# Mutating a minibinder against a bacterial Hpt domain

The starting design is a 67-residue helical minibinder, and its target is an Hpt domain-containing protein from a Bacteroidota bacterium. Every structure and binding outcome here comes from computer prediction, with nothing measured at the bench.

Target: MHTNLDYLRKVTESNEDMMKELIVIFKDQSLQLMDQLTGALQNKDWKAIAQLAHKAKSNVAVMGMQEMADELKKLELWAREQKNTEEYGKIIEKYKLVTQEALNELKEYLI

Starting binder: SREELLALARRLYDKVAPKHAKHKAKLAALEAEAGGDEEEVDEQEDEVDPYEMMAETLGKAVRKLAQ

Computed backbone of the complex, before any changes:
Amino acid sequence: MHTNLDYLRKVTESNEDMMKELIVIFKDQSLQLMDQLTGALQNKDWKAIAQLAHKAKSNVAVMGMQEMADELKKLELWAREQKNTEEYGKIIEKYKLVTQEALNELKEYLI
Amino acid sequence: SREELLALARRLYDKVAPKHAKHKAKLAALEAEAGGDEEEVDEQEDEVDPYEMMAETLGKAVRKLAQ
């Protein structure tokens, strides 16, 4: 289970409608970020990868996805220095897979 | 209702935003100290990130609900 909603519930004061709204935003942002990261990697736009990884890190952390957030922080820092570029594809594919699994965990909030 | 959610989103944003600013100011103070403990600074950055991302997400919710 990738998500931990303890933080989200605390911040929203357990308001279910607000939680649903924030989870919808998480889904929409995740789909956009997945496409943008894939395109940035294909274009070798390392500056864009750093910016997108920062946003993706923030997005998954809202849902308590700390392990994925740590990997995205690593991607962000590496891309700022243009280091370890051969590893970026693996992290981005993991981000896409883990986030799809997270959206499945959250689907009761998305209906 | 949409109006109720908007009012809640704005209130929650106002609640979270001062916490983000407070932690960011603490981080800046640690970084300004010459020879500061890099491990402690990294821990504070991790703590600031949750407030930053929640404030950003709530801001998006406010804009979406206001439309």

The binder lays two helices against the target. On its first helix, L5, L8 and A9 gather around target M18, L12 meets target T12 and E13, and R11 and K15 form salt bridges with that same E13. On its second, M53 and M54 cover a largely nonpolar patch including target Y7, V11 and V62, while T57 and L58 touch target L22 and K64 pairs with target E21.

Each mutant is built on the template, meaning the best design so far, and compared with it. Mutations are always in the binder.

1. Does K15Y's pairing of mutations, K15->Y/K64->I, make the predicted complex less stable? The lysines form salt bridges with target E13 and E21, respectively. Yes, much less stable, and the model cannot place the mutant with confidence. Neither tyrosine nor isoleucine offers a positive charge to a glutamate, a plausible cause, though the two losses cannot be weighed separately.

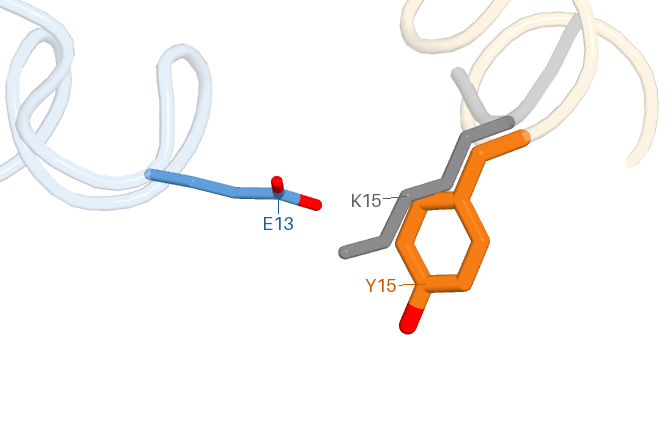
K15->Y near target E13, with the mutant laid onto the template's pose, the old side chain in gray, the new one in orange and the target in blue. Dashes in these pictures mark polar contacts in a single prediction; only those that persist from model to model count as bonds in the text.

2. Would a colleague be right to expect weaker binding from D42->A/D46->Y/L58->A/K64->N? D42 has no lasting contact, D46 grazes target K73, L58 rests on target L22, and K64 pairs with target E21. Yes, predicted binding is far weaker, with no reliable pose. Shrinking L58 may leave a gap beside L22, and asparagine cannot replace the lysine's charge.

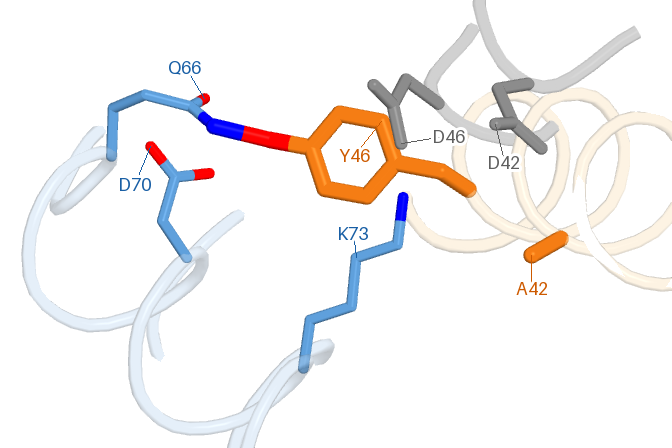
D46->Y and D42->A, with target Q66, D70 and K73.

3. Is it true that L5->R/Y51->D/M53->T/L58->V leaves binding unaffected? L5 touches target D17 and M18, Y51 brushes Y7, M53 lies across S58, A61 and V62, and L58 meets L22. No, predicted binding drops sharply and the placement becomes uncertain. Threonine and valine are short and branch near the backbone, so they may lack the reach of methionine and leucine.

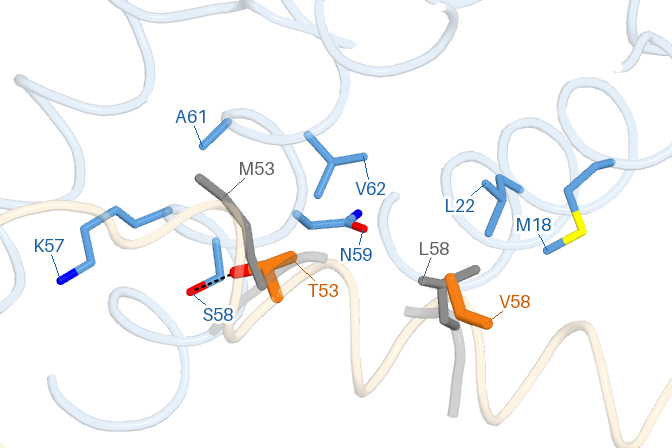
M53->T and L58->V, with target M18, L22, S58, A61, V62 and their neighbors.

4. How does L5->M/M53->K fare against the template? L5 sits by target D17 and M18, and M53 by target S58, A61 and V62. It fares far worse in the prediction, which finds no convincing arrangement. M53->K is the likelier culprit, since it brings a charge to a partly nonpolar surface near target K55 and K57, but it is not tested alone.

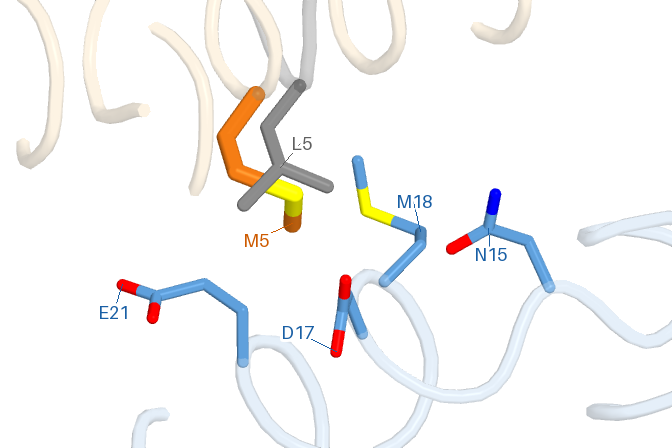
L5->M, with target N15, D17, M18 and E21.

5. Would K19->E be a gain or a loss? K19, on the first helix, has no persistent contact with the target. Neither: predicted binding is about the same, and the template stays. The glutamate also stays clear of the target, which probably explains why reversing the charge matters so little.

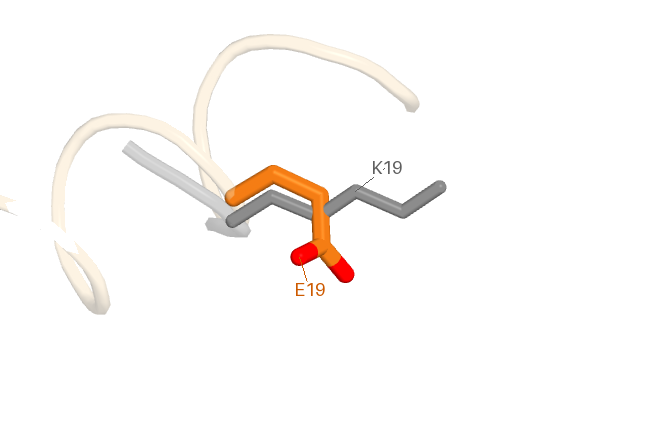
K19->E, with no target residue close enough to be drawn.

6. Does A9->Y/K15->V/E52->H/K60->M destabilize the complex? A9 touches target M18, K15 pairs with E13, E52 skims H54, and K60 lies along I25 and Q29. Yes, the modelled association is much less stable, and no dependable pose emerges. Tyrosine may be too bulky for the alanine's space, and valine cannot keep the salt bridge to E13.

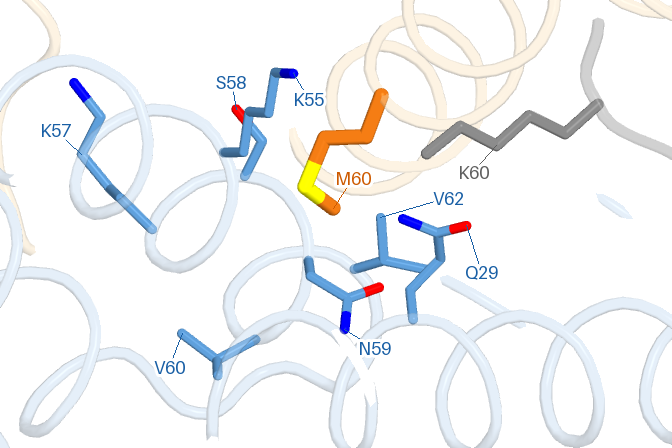
K60->M, with the mutant laid onto the template's pose, among target residues including Q29, K55 and N59.

7. Suppose a colleague thinks R11->V/D42->L binds more poorly than the template: is that so? R11 forms a salt bridge with target E13, while D42 holds no regular contact. Yes, it is predicted to bind more poorly, and its position is unresolved. Losing the arginine's charge is the simplest explanation, although the leucine could contribute.

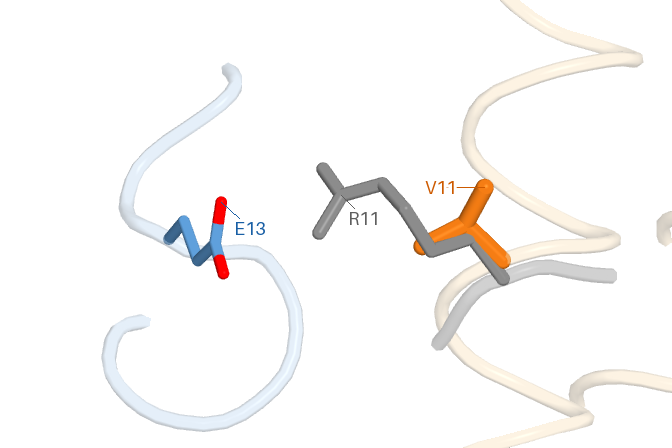
R11->V beside target E13.

8. Can R11->I/L12->M/M54->L/K60->S go in without affecting binding? R11 and L12 engage target E13, with L12 also on T12; M54 nestles among Y7, L8, V11 and V62; K60 touches I25 and Q29. No, computed binding falls steeply, leaving no trustworthy pose. A charge partner for E13 is gone, and branched leucine may fit the nonpolar patch less well than flexible methionine.

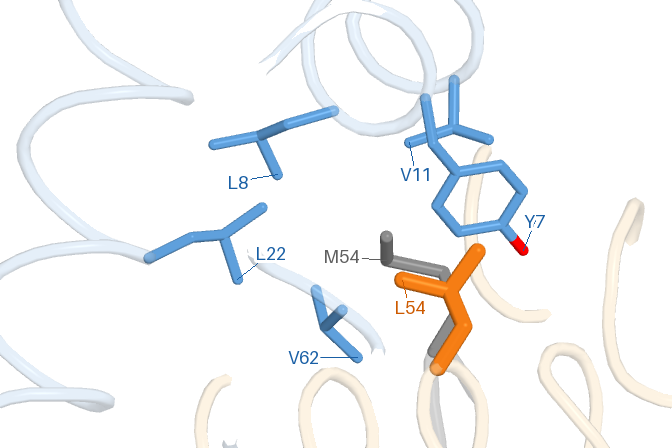
M54->L, with target Y7, L8, V11, L22 and V62.

9. How does L5->M/L8->R/D46->A/E52->A compare with the template? Both leucines touch target M18, while D46 and E52 only graze target K73 and H54. It is predicted to do worse, and the model is unsure where it sits. Arginine may be a poor neighbor for the greasy M18 side chain, but any of these mutations could share the blame.

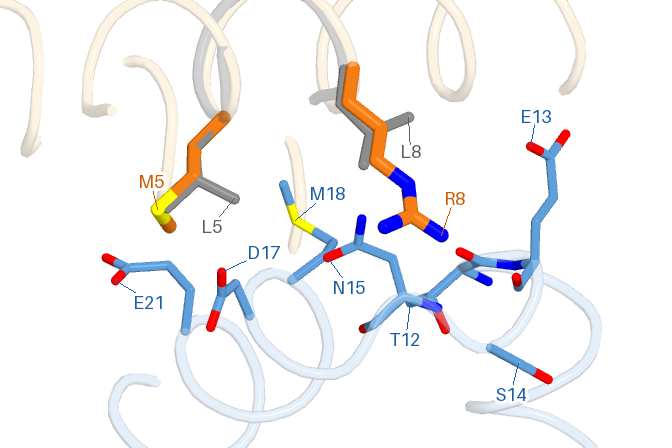
L5->M and L8->R, with the mutant laid onto the template's pose, near target E13, N15, D17, M18 and E21.

10. Is A25->V/P50->R a gain or a loss for binding? A25 makes no lasting target contact, and P50, on the second helix, has a backbone hydrogen bond to target Y7. A large predicted gain, and this mutant becomes the template. R50 lies against target Y7, A61 and V62, while V25 stays off the interface. Binder M53 trades A61 for K55 and N59, D42 gains a salt bridge with K73, and K60 loses its packing against Q29. Arginine's long nonpolar stem probably covers surface that proline cannot reach, though the valine's share is not isolated.

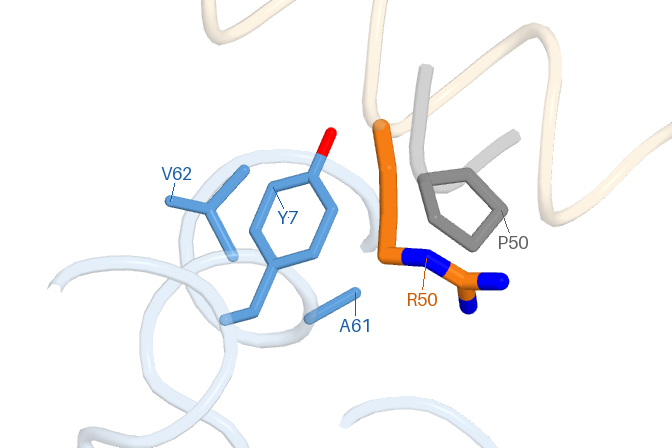
P50->R, with target Y7, A61 and V62.

11. Does L5->F/L12->I/D49->S/K64->E make the association less stable? L5 touches target D17 and M18, and L12 touches T12 and E13; in this template D49 pairs with target K57, and K64 with E21. Yes, predicted stability is far lower, with no well-defined pose. Both salt bridges lose their binder partner, and E64 would face another glutamate, where repulsion is likely.

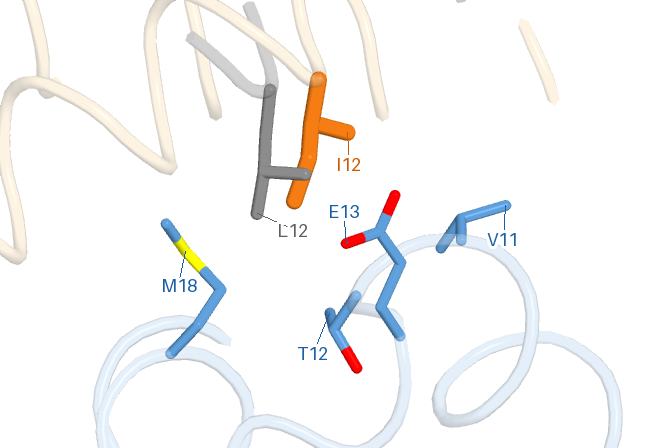
L12->I, with target V11, T12, E13 and M18.

12. Is a colleague correct that T57->L weakens binding? T57 currently touches target L22 and I25 and hydrogen bonds to Q29. No, predicted binding is stronger, and the mutation is carried forward. L57 keeps only the I25 contact, binder K60 settles against Q29, and the D42 bridge to K73 disappears. These contacts do not readily explain the gain. Leucine may suit the nonpolar surroundings better, and it generally favors a helix more than threonine does.

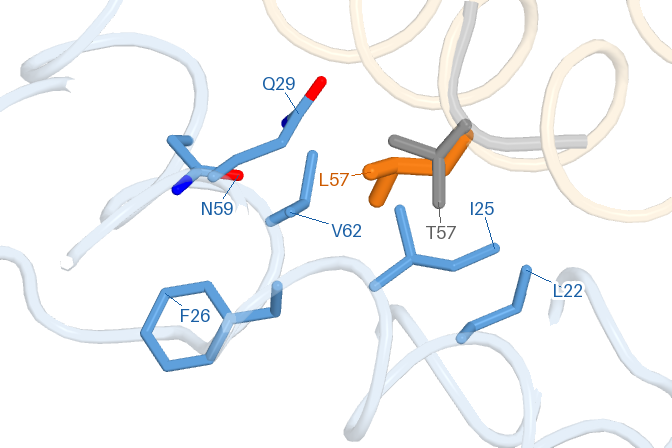
T57->L, with target L22, I25, F26, Q29, N59 and V62.

13. Is binding indifferent to L12->I/D49->S/E56->Q/K64->L? L12 touches target T12 and E13, and the other residues form salt bridges with target K57, K55 and E21, respectively. No, predicted binding drops a long way. I12 shifts to V11 and T12, S49 only grazes the target, Q56 loses steady contact, and L64 turns to I25. Binder K60 also lets go of Q29. The D42 bridge to K73 returns, but apparently cannot make up for the lost charge pairs.

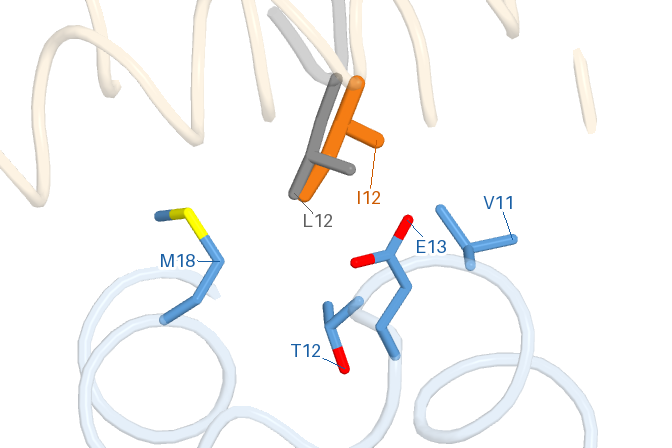
L12->I, with target V11, T12, E13 and M18.

14. How does L12->V/L57->H measure up? L12 rests on target T12 and E13, and L57 on target I25. It comes out far worse in the prediction. V12 reaches only V11. H57 keeps I25 and adds hydrogen bonds to Q29 and N59, while binder K60 loses its own bond to Q29. The new bonds may not repay the cost of burying a polar ring, or valine may simply be too short.

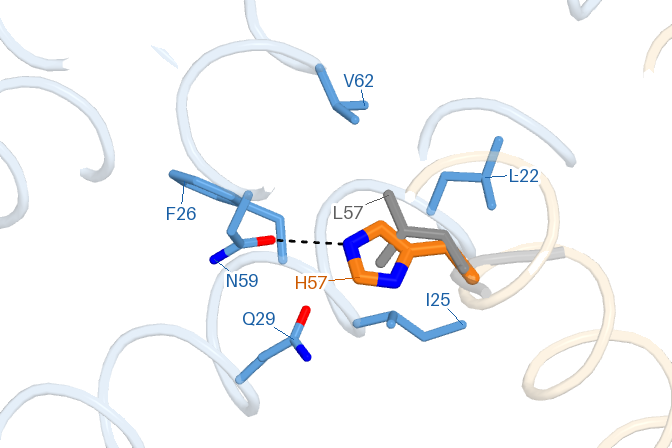
L57->H, with target L22, I25, F26, Q29, N59 and V62.

15. Would L5->F/M54->I/K60->N/L65->Y help or hurt? L5 touches target D17, M18 and E21; M54 covers Y7, V11 and V62; K60 meets I25 and hydrogen bonds to Q29; L65 brushes E21. It hurts predicted binding badly. F5 keeps the leucine's contacts and Y65 gains a hydrogen bond to E21, but I54 retains only V11 and N60 only I25. Lost reach at positions 54 and 60 seems to outweigh the additions, which include a bond from binder E56 to Q29.

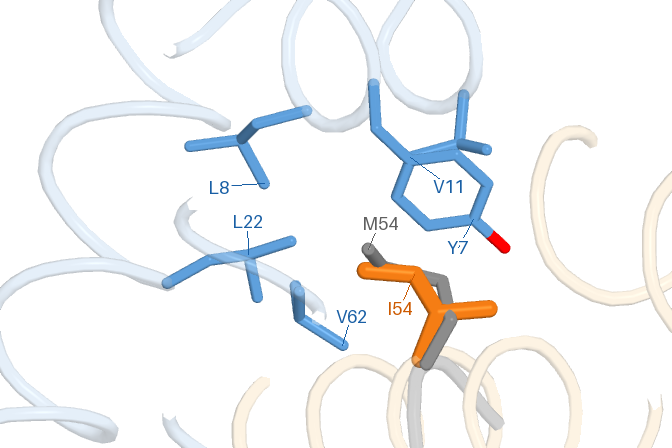
M54->I, with target Y7, L8, V11, L22 and V62.

16. Does P18->G/H23->Y/E31->R/Y51->H loosen the association? P18, H23 and E31 have no regular target contact, and Y51 lightly touches target Y7 and K10. No, the predicted association is more stable, and this is the new template. H51 sits more firmly against Y7, and the other new residues remain off the interface. Binder L57 loses I25, and K60 loses its packing on Q29 but also moves away from the like-charged K55. The smaller ring may fit better beside Y7, though effects on the binder's own fold could matter as much.

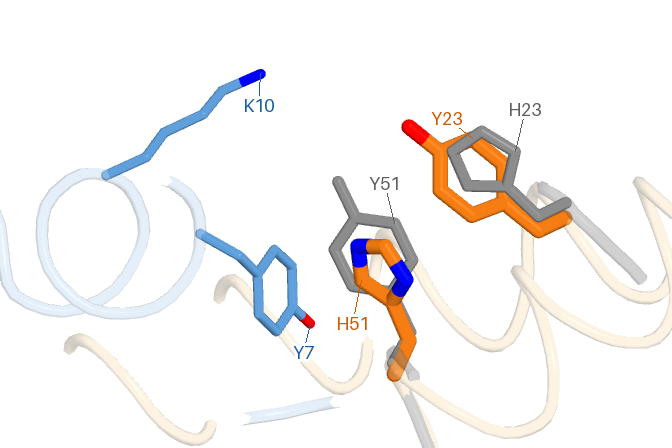
Y51->H and H23->Y, with target Y7 and K10.

17. Would you agree with a colleague who expects L12->M/L65->E to bind more poorly? L12 contacts target T12 and E13, and L65 just reaches target E21. Yes, predicted binding is weaker. M12 trades E13 for M18, E65 crowds the like-charged E21, and binder K64 loses its salt bridge there. That clash of charges plausibly outweighs new contacts from binder V16, D42 and A61, though the methionine may also cost something.

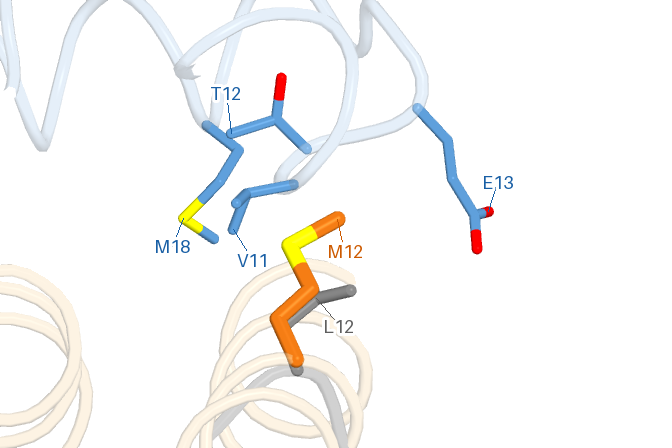
L12->M, with target V11, T12, E13 and M18.

The best design overall is mutant 16, which carries P18->G/H23->Y/A25->V/E31->R/P50->R/Y51->H/T57->L. It has a confidently modelled interface and is predicted to bind far better than the start.

Final binder: SREELLALARRLYDKVAGKHAKYKVKLAALRAEAGGDEEEVDEQEDEVDRHEMMAELLGKAVRKLAQ

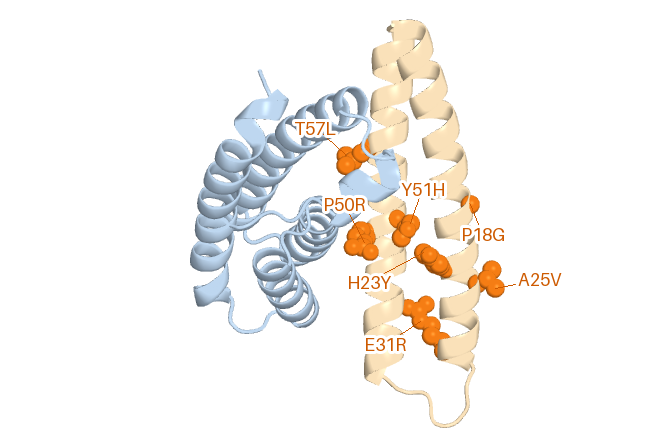
The final complex, with the target in pale blue, the binder in pale orange and the side chains that differ from the start as orange spheres.

The predictions favor long side chains over the target's Y7, V11, A61 and V62 patch: binder R50, M53 and M54, with H51 beside Y7. They also favor nonpolar L5, L8 and a small A9 around target M18, L12 against T12 and E13, and L58 against L22. Leucine beats threonine at binder position 57, even though it has no steady contact in the final design.

Around this core, the preferred charges complement the target's. Binder R11 and K15 face E13, K64 faces E21, and acidic D46, D49 and E56 meet K73, K57 and K55. Binder K60 supplies the length to touch I25 and hydrogen bond to Q29.

Most mutations come in groups, so the warnings are inferences. The predictions argue against shortening or branching the methionines at 53 and 54, replacing L12, shrinking L58, removing the charges that face E13, E21, K55 and K57, or putting an acid at binder position 64 or 65 beside target E21.